The target was a DUF1795 domain-containing protein from Sphingobacteriaceae.

Target sequence: MKELCFFIVLVLALGSHSSAQDKFDPVSWKAPYSLSLDGWGIERFPIPIDFAPEISYKGVEDVRFTTGWSNPQSDEYWSYAFLWYVEGVQKPDAKTIEKHLSMYFDGLLNRNIEKRALPKELIKKTRTELRKQPKPEGSDEATYTGTVEMVDYMGKKPMTLQATLHLRKPGTDHTIIFHQFSPQKRTAPVWGKLNGLWNTFVPIVDQ

Starting minibinder: RYRLEYLTAERDLENGIYRVRLRWTDDDTGNPYYVEFTFPADASRDAIRRFLSDRLAFLFDDDDLDDLFELR

A model of the two together, with the target as the first chain:
Amino acid sequence: MKELCFFIVLVLALGSHSSAQDKFDPVSWKAPYSLSLDGWGIERFPIPIDFAPEISYKGVEDVRFTTGWSNPQSDEYWSYAFLWYVEGVQKPDAKTIEKHLSMYFDGLLNRNIEKRALPKELIKKTRTELRKQPKPEGSDEATYTGTVEMVDYMGKKPMTLQATLHLRKPGTDHTIIFHQFSPQKRTAPVWGKLNGLWNTFVPIVDQ
Amino acid sequence: RYRLEYLTAERDLENGIYRVRLRWTDDDTGNPYYVEFTFPADASRDAIRRFLSDRLAFLFDDDDLDDLFELR
Repeated sequence: MKELCFFIVLVLALGSHSSAQDKFDPVSWKAPYSLSLDGWGIERFPIPIDFAPEISYKGVEDVRFTTGWSNPQSDEYWSYAFLWYVEGVQKPDAKTIEKHLSMYFDGLLNRNIEKRALPKELIKKTRTELRKQPKPEGSDEATYTGTVEMVDYMGKKPMTLQATLHLRKPGTDHTIIFHQFSPQKRTAPVWGKLNGLWNTFVPIVDQ
Repeated sequence: RYRLEYLTAERDLENGIYRVRLRWTDDDTGNPYYVEFTFPADASRDAIRRFLSDRLAFLFDDDDLDDLFELR
């Protein structure tokens, strides 16, 4: 039976490199925290981020999209959140976070220029302005609020996102940075949805 | 350059949802990506196609998305 020979070849190829602990699989990755999935669009990918490799963290980005995120007629347009689960005890200041978010949204824009045929006059660098809240919210180590002036590459126009960031350390070897964005003013219902999402966050103590 | 590894679309009428899952790899970096979106079970294929095209325009032309839905 020749199938055994093919089986041995496949085993030898796997044996050249095999460690489940060293591989990130975004389908099967089990977050060491709870964060609601119900009613959200989901994306997961590794950090360093392909479109923003200058952000030097190592870990995972875990995204939650509102159902109206890509619909310009929705009150949820561009409203979404993402969590960075990153290695190490990270203590970024507001200036560092501003740089990271500017790199992030510039990278997203650059990825979309050609496929969306963006007019040259629309293409501008992201400007991020953040302020550390005097009192952190809830169990946050620090909370930041501010704005991201960026290019809405889906609607082909400038856009300002309101931003809230939550910094937490669930243990001694990782840092969580939870990001919430919307172009809507903070009294709009979508902010209740974004805050409700963050309220579902629970760290897994044992990891 | 991106390699789509799978696209599935599952309709769950009992729970009133339509779930779409995609996985791809960025060939330049080797980094894998996963996305999952849910829609109302009565959402039209055109609405879902437009949503995915808007989100994933850097991966696909509209014709490519038609083929992917047929392959699921």

Every structure and effect on binding described here was a computed prediction, presumably a sensible guess, and none was measured.

The first design, R23->T, was predicted to be neutral. On the binder's second strand, arginine had formed a salt bridge with target D25, whereas the shorter threonine only grazed target V27. That salt bridge therefore seemed dispensable. The starting sequence remained the parent, meaning the best design so far and the basis for the next swap.

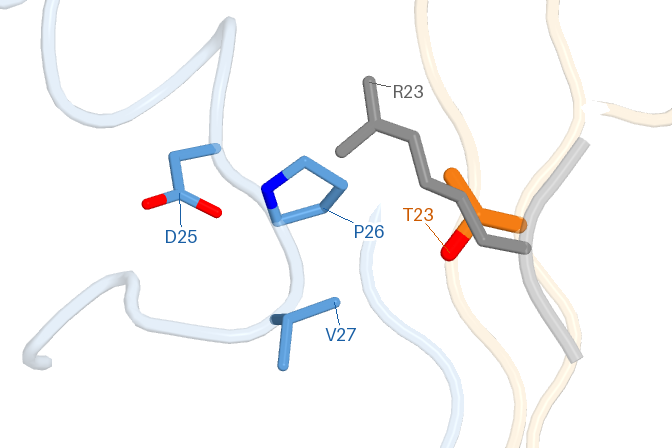
R23->T beside target D25, P26 and V27, with the old side chain in gray, the new one in orange and target residues in blue. The close-ups each come from a single predicted structure, whose polar contacts are dashed; the text counts only contacts that most of the models share.

R55->M, in the binder's first helix, was predicted to improve binding greatly. Arginine had paired with target E43 while lying against target F65 and W69. Methionine gave up the salt bridge, kept both aromatic contacts and added a backbone hydrogen bond to target R116. A flexible, nonpolar side chain probably suited these rings better than a charged one, which is costly to shield from water. This design became the parent.

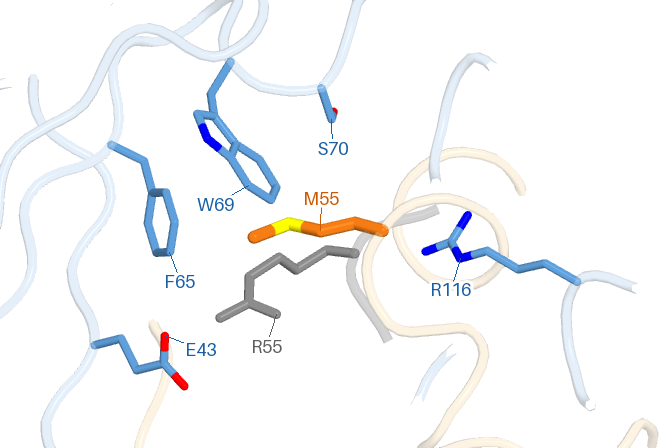
R55->M among target E43, F65, W69, S70 and R116.

On the binder's third strand, F37->I made no appreciable difference to predicted binding. Isoleucine still touched target G41 but no longer reached F65. Meanwhile, binder D54 gained a salt bridge to target R116 and a contact with M154, which may have offset the loss. The parent kept F37.

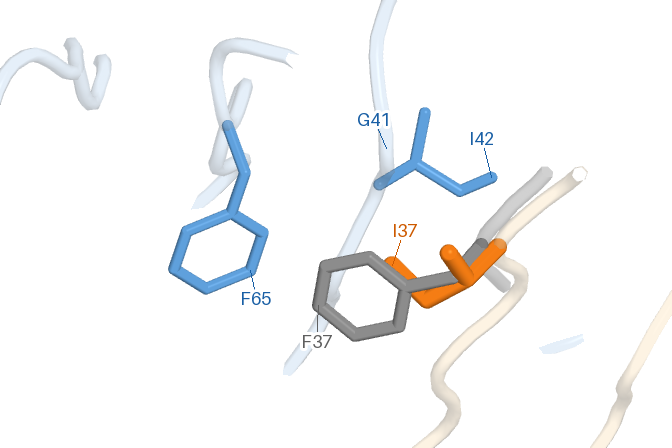
F37->I near target G41, I42 and F65.

The predicted effect of R23->Q + V35->I + M55->V was strongly negative. Glutamine exchanged the salt bridge to target D25 for contact with V27, and isoleucine on the third strand only brushed target E43, where valine had rested. At binder position 55, valine retained target W69 but lost F65 and the bond to R116, and the binder shifted. A short, branched residue may have filled methionine's place poorly, but the swaps could not be judged separately.

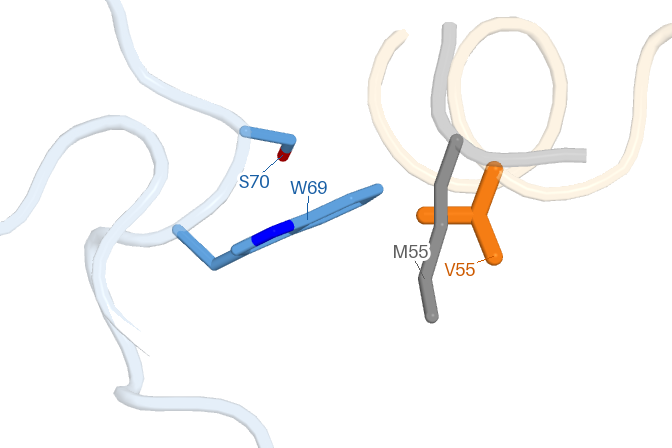
M55->V beside target W69 and S70, with the old binder superimposed on the new pose.

N31->K was predicted to be highly deleterious. Early in the binder's third strand, asparagine had fitted against target P46 and hydrogen-bonded to D50. Lysine might seem a natural partner for that aspartate, yet the design could not be placed reliably on the target. Asparagine's compact geometry may have mattered more than an opposite charge.

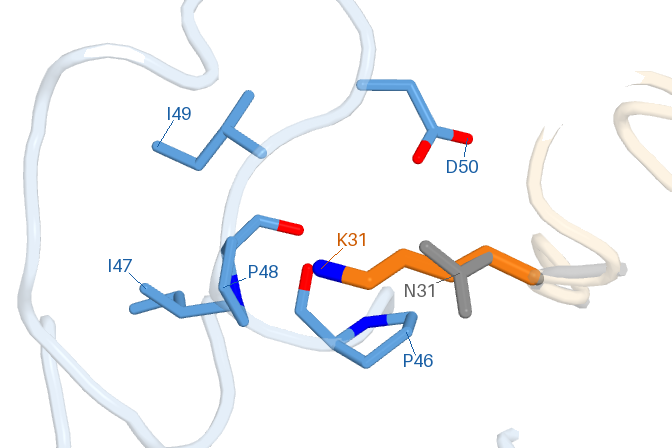
N31->K near target P46, P48 and D50, with the variant superimposed on the earlier design's pose.

The swap R23->H was predicted to impair binding severely. The parent had its salt bridge to target D25, but with histidine no dependable arrangement of the complex emerged. Since threonine had lost the same bridge harmlessly, the contacts did not explain this result.

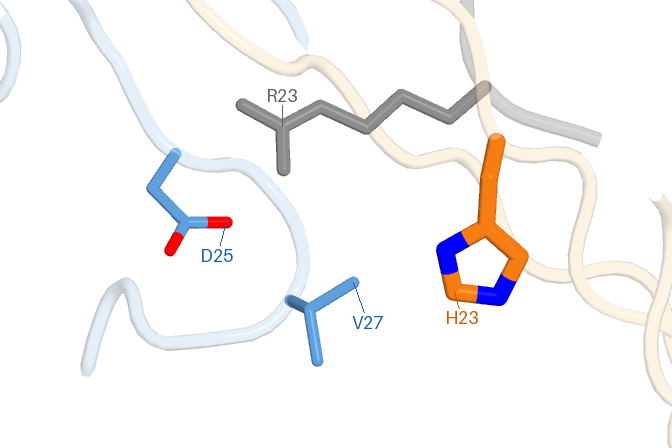
R23->H beside target D25 and V27.

For N31->Q, the predicted effect was negative and large. Glutamine offered the same amide group that had bonded to target D50, one carbon farther from the backbone, yet the binder's placement became uncertain. Together with the lysine design, this suggested that the site beside target P46 and D50 had little tolerance for a longer side chain.

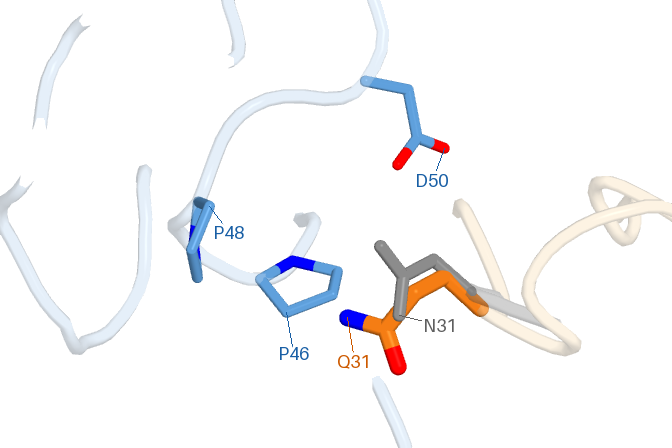
N31->Q near target P46, P48 and D50, with the variant overlaid on the earlier design's pose.

P32->G, on the binder's third strand, was predicted to be deleterious. Proline had nestled against target P26 and P46. Glycine instead made a backbone hydrogen bond with target F24, the binder moved, and binder T29 lost its bond to target D50. New contacts from binder Y2 and N31 apparently did not make up for the ring's nonpolar surface and rigidity.

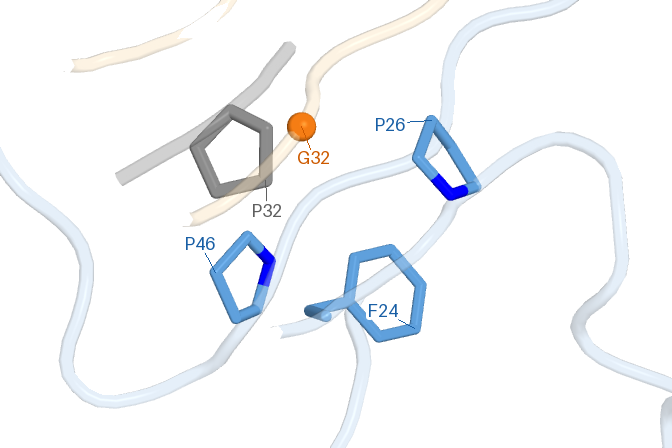
P32->G among target F24, P26 and P46.

At the same position, P32->K was predicted to impair binding greatly. No trustworthy pose was found, so lysine's contacts were unknown. A long, charged chain was presumably a poor substitute for a compact ring against target P26 and P46. The parent still carried only R55->M.

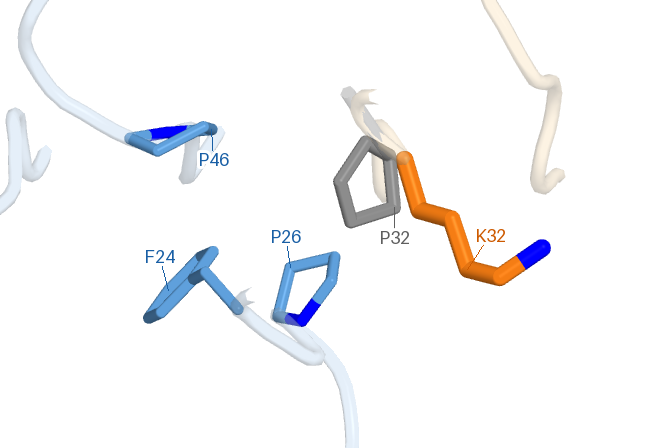
P32->K beside target F24, P26 and P46.

Y34->F was predicted to be beneficial. Phenylalanine preserved this third-strand position's contacts with target P26 and V27 and its backbone pairing with R44, while contact with target I42 disappeared, as did that between binder F51 and target S70. No gained contact explained the benefit, though the nonpolar patch may have preferred a ring without a hydroxyl. The swap joined R55->M in the parent.

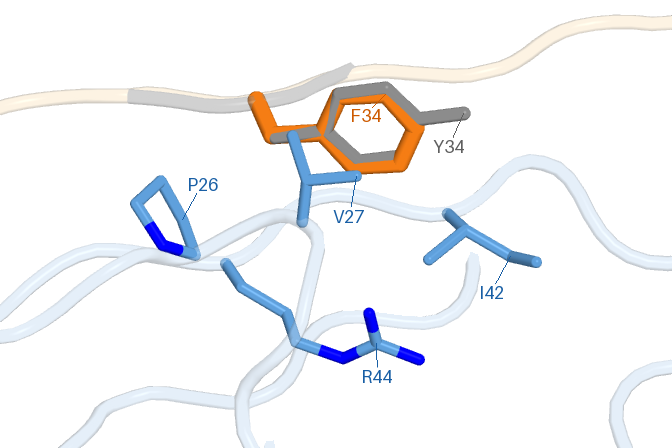
Y34->F among target P26, V27, I42 and R44.

In a binder loop, D61->G had a strongly negative predicted effect. The salt bridge to target K115 vanished, and glycine found no lasting partner. The binder also shifted, separating its M55 from target F65 and its D54 and A57 from target R116. The aspartate probably anchored this loop, although glycine's flexibility could also have contributed.

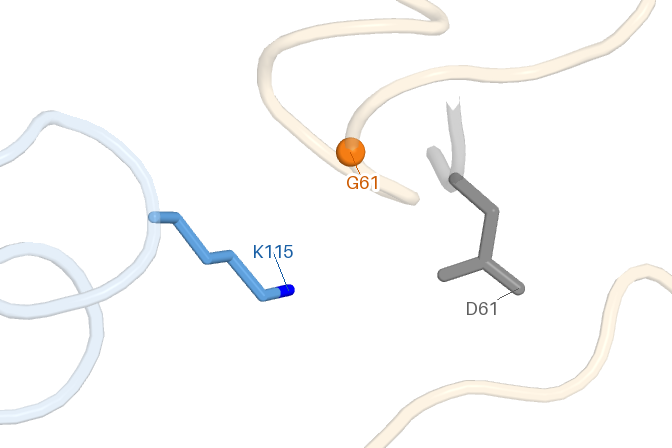
D61->G beside target K115.

The design Y2->W + A57->Q + F58->K was predicted to be very deleterious. Tryptophan on the binder's first strand made no consistent contact. In the loop, position 57 moved from target R116 to K115, and binder D61 lost its salt bridge to that lysine. Binder F58 had lain against target R111, which its replacement only skimmed. Adding positive charge beside this basic helix was a plausible liability, but no swap was isolated.

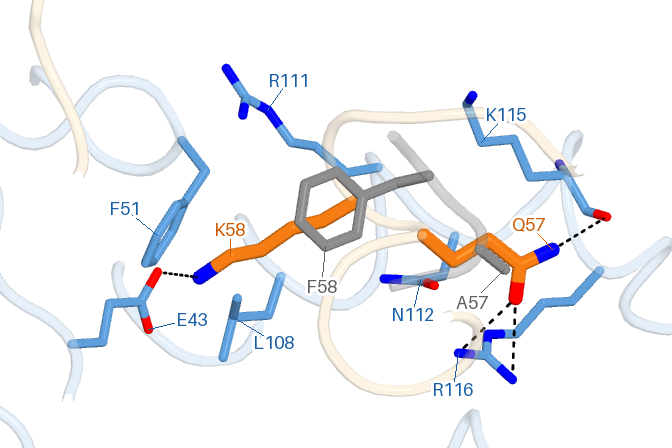
A57->Q + F58->K near target L108, R111, N112, K115 and R116.

V35->F + F37->Y + F60->T was predicted to impair binding. On the third strand, the new phenylalanine kept target E43 and reached F65, while tyrosine traded target F65 for T67. In the loop, threonine lost the backbone hydrogen bond to target K115, and binder D61 lost its salt bridge as the pose changed. The loop's losses may have outweighed any gain along the strand.

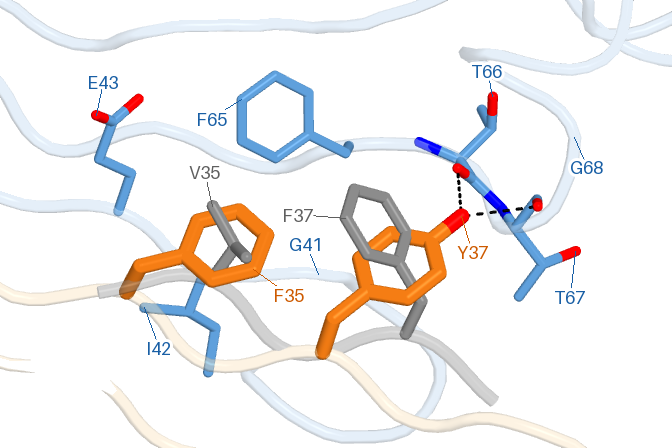
V35->F + F37->Y near target G41, E43, F65 and T67.

With V35->F + E36->Q + D54->R, the predicted effect was positive. Binder position 35 switched from target E43 to F65, and Q36 maintained the backbone pairing with target I42. In the binder's helix, D54 had offered only a backbone hydrogen bond to target R116. Arginine kept it, stretched across target S70, P72 and M154, and hydrogen-bonded to Y77 and the S70 backbone. That reach was an appealing explanation, though the credit belonged to the combination. All three swaps entered the parent.

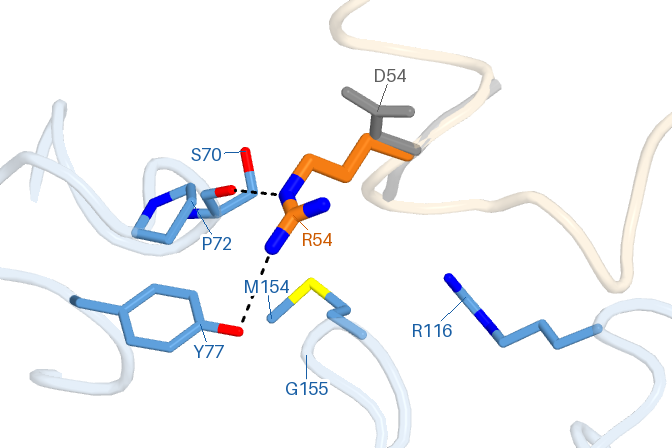
D54->R among target S70, P72, Y77, R116 and M154.

The loop swap A57->F was predicted to be deleterious. Alanine had touched target R116, and phenylalanine reached K115 as well. However, binder M55 lost its contact with target S70 and its backbone bond to R116, suggesting that the added bulk disturbed the neighboring helix's fit.

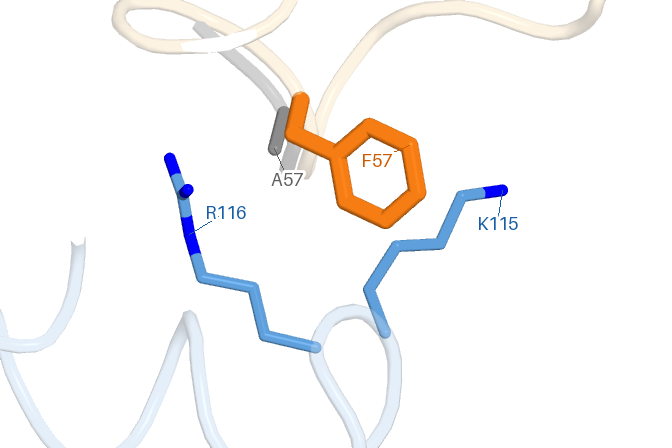
A57->F beside target K115 and R116, with the old binder overlaid on the new pose.

In the binder's first helix, F51->Y had a negative predicted effect. Tyrosine settled against target S70, which phenylalanine had scarcely reached. Despite gains elsewhere, binder R54 lost target Y77 and M154, and binder M55 lost target S70. The closer contact seemed to come at the expense of more useful ones nearby.

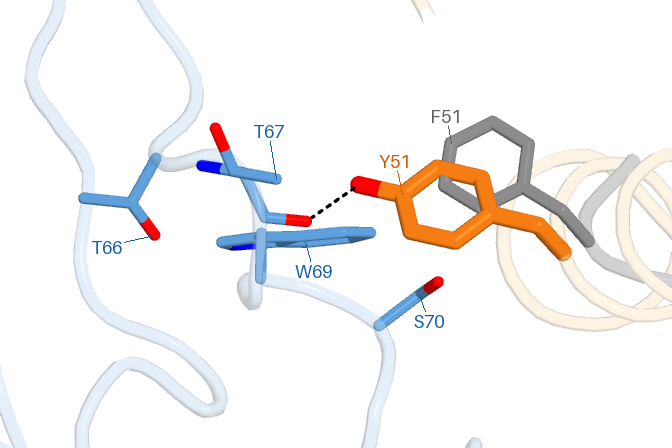
F51->Y near target T66, T67, W69 and S70.

F58->Y was predicted to be neutral. The ring in this binder loop still lay against target R111, and tyrosine added a hydrogen bond to it. Such a bond may gain little when it merely replaces bonds to water. The parent retained F58.

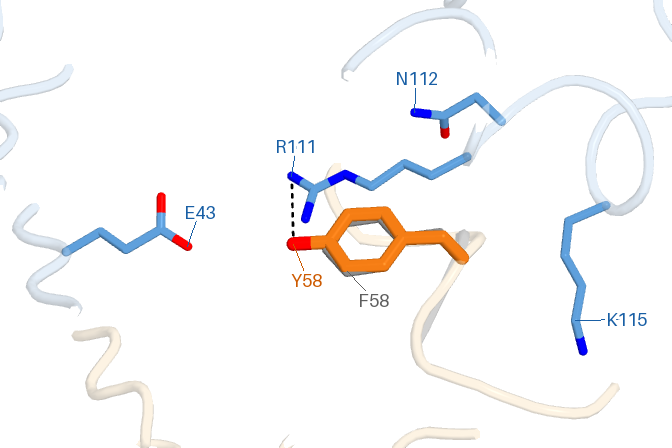
F58->Y among target E43, R111, N112 and K115.

Y2->Q, on the binder's first strand, was predicted to impair binding. Tyrosine had made only glancing contact with target R111, and glutamine had no stable partner. Farther away, binder F35, F37 and R54 lost their respective contacts with target F65, T67 and Y77, while others formed. The local contacts explained little, so the effect may have been indirect.

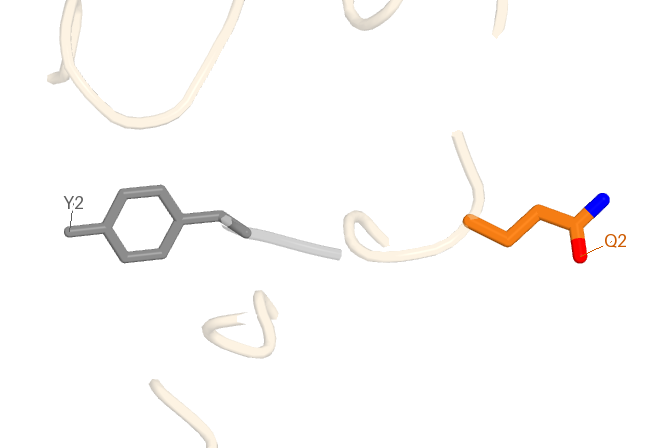
Y2->Q with the old binder superimposed on the new pose and no target residue near enough to be drawn.

The best design overall carried Y34->F + V35->F + E36->Q + D54->R + R55->M. Its interface was modelled with confidence, and it was predicted to bind far better than the starting design.

Final sequence: RYRLEYLTAERDLENGIYRVRLRWTDDDTGNPYFFQFTFPADASRDAIRRFLSRMLAFLFDDDDLDDLFELR

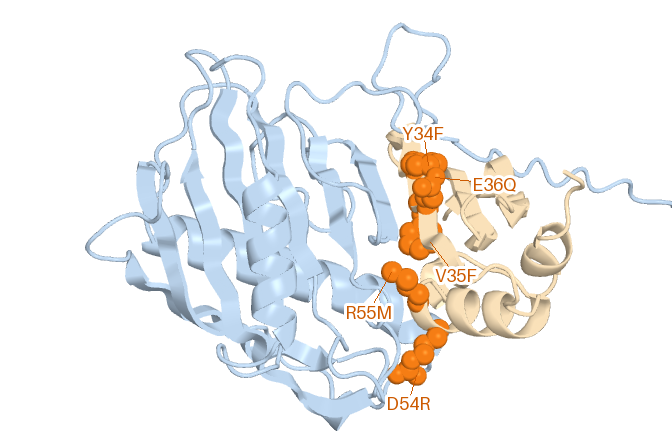
The whole final complex, with the target in pale blue, the binder in pale orange and side chains that differ from the start as orange spheres.

The predictions favored a binder whose third strand paired its backbone with target I42 and R44. Along that strand, they favored a short amide at position 31 for target D50, proline at 32 against target P26 and P46, and phenylalanine at 34 over target P26 and V27. The largest gain came from flexible, nonpolar methionine at binder position 55 against target F65 and W69. Binder F35, Q36 and the far-reaching R54 were favored as a group.

Facing the target's basic helix, the preferred binder loop had a small residue at 57, an aromatic ring at 58 and an acid at 61 for target K115. The predictions argued against longer side chains at binder position 31, glycine or lysine at 32, bulk at 57 and glycine at 61, as well as glutamine at 2, histidine at 23 and tyrosine at 51. An extra contact offered no predicted benefit when it unsettled the fit of binder R54 and M55.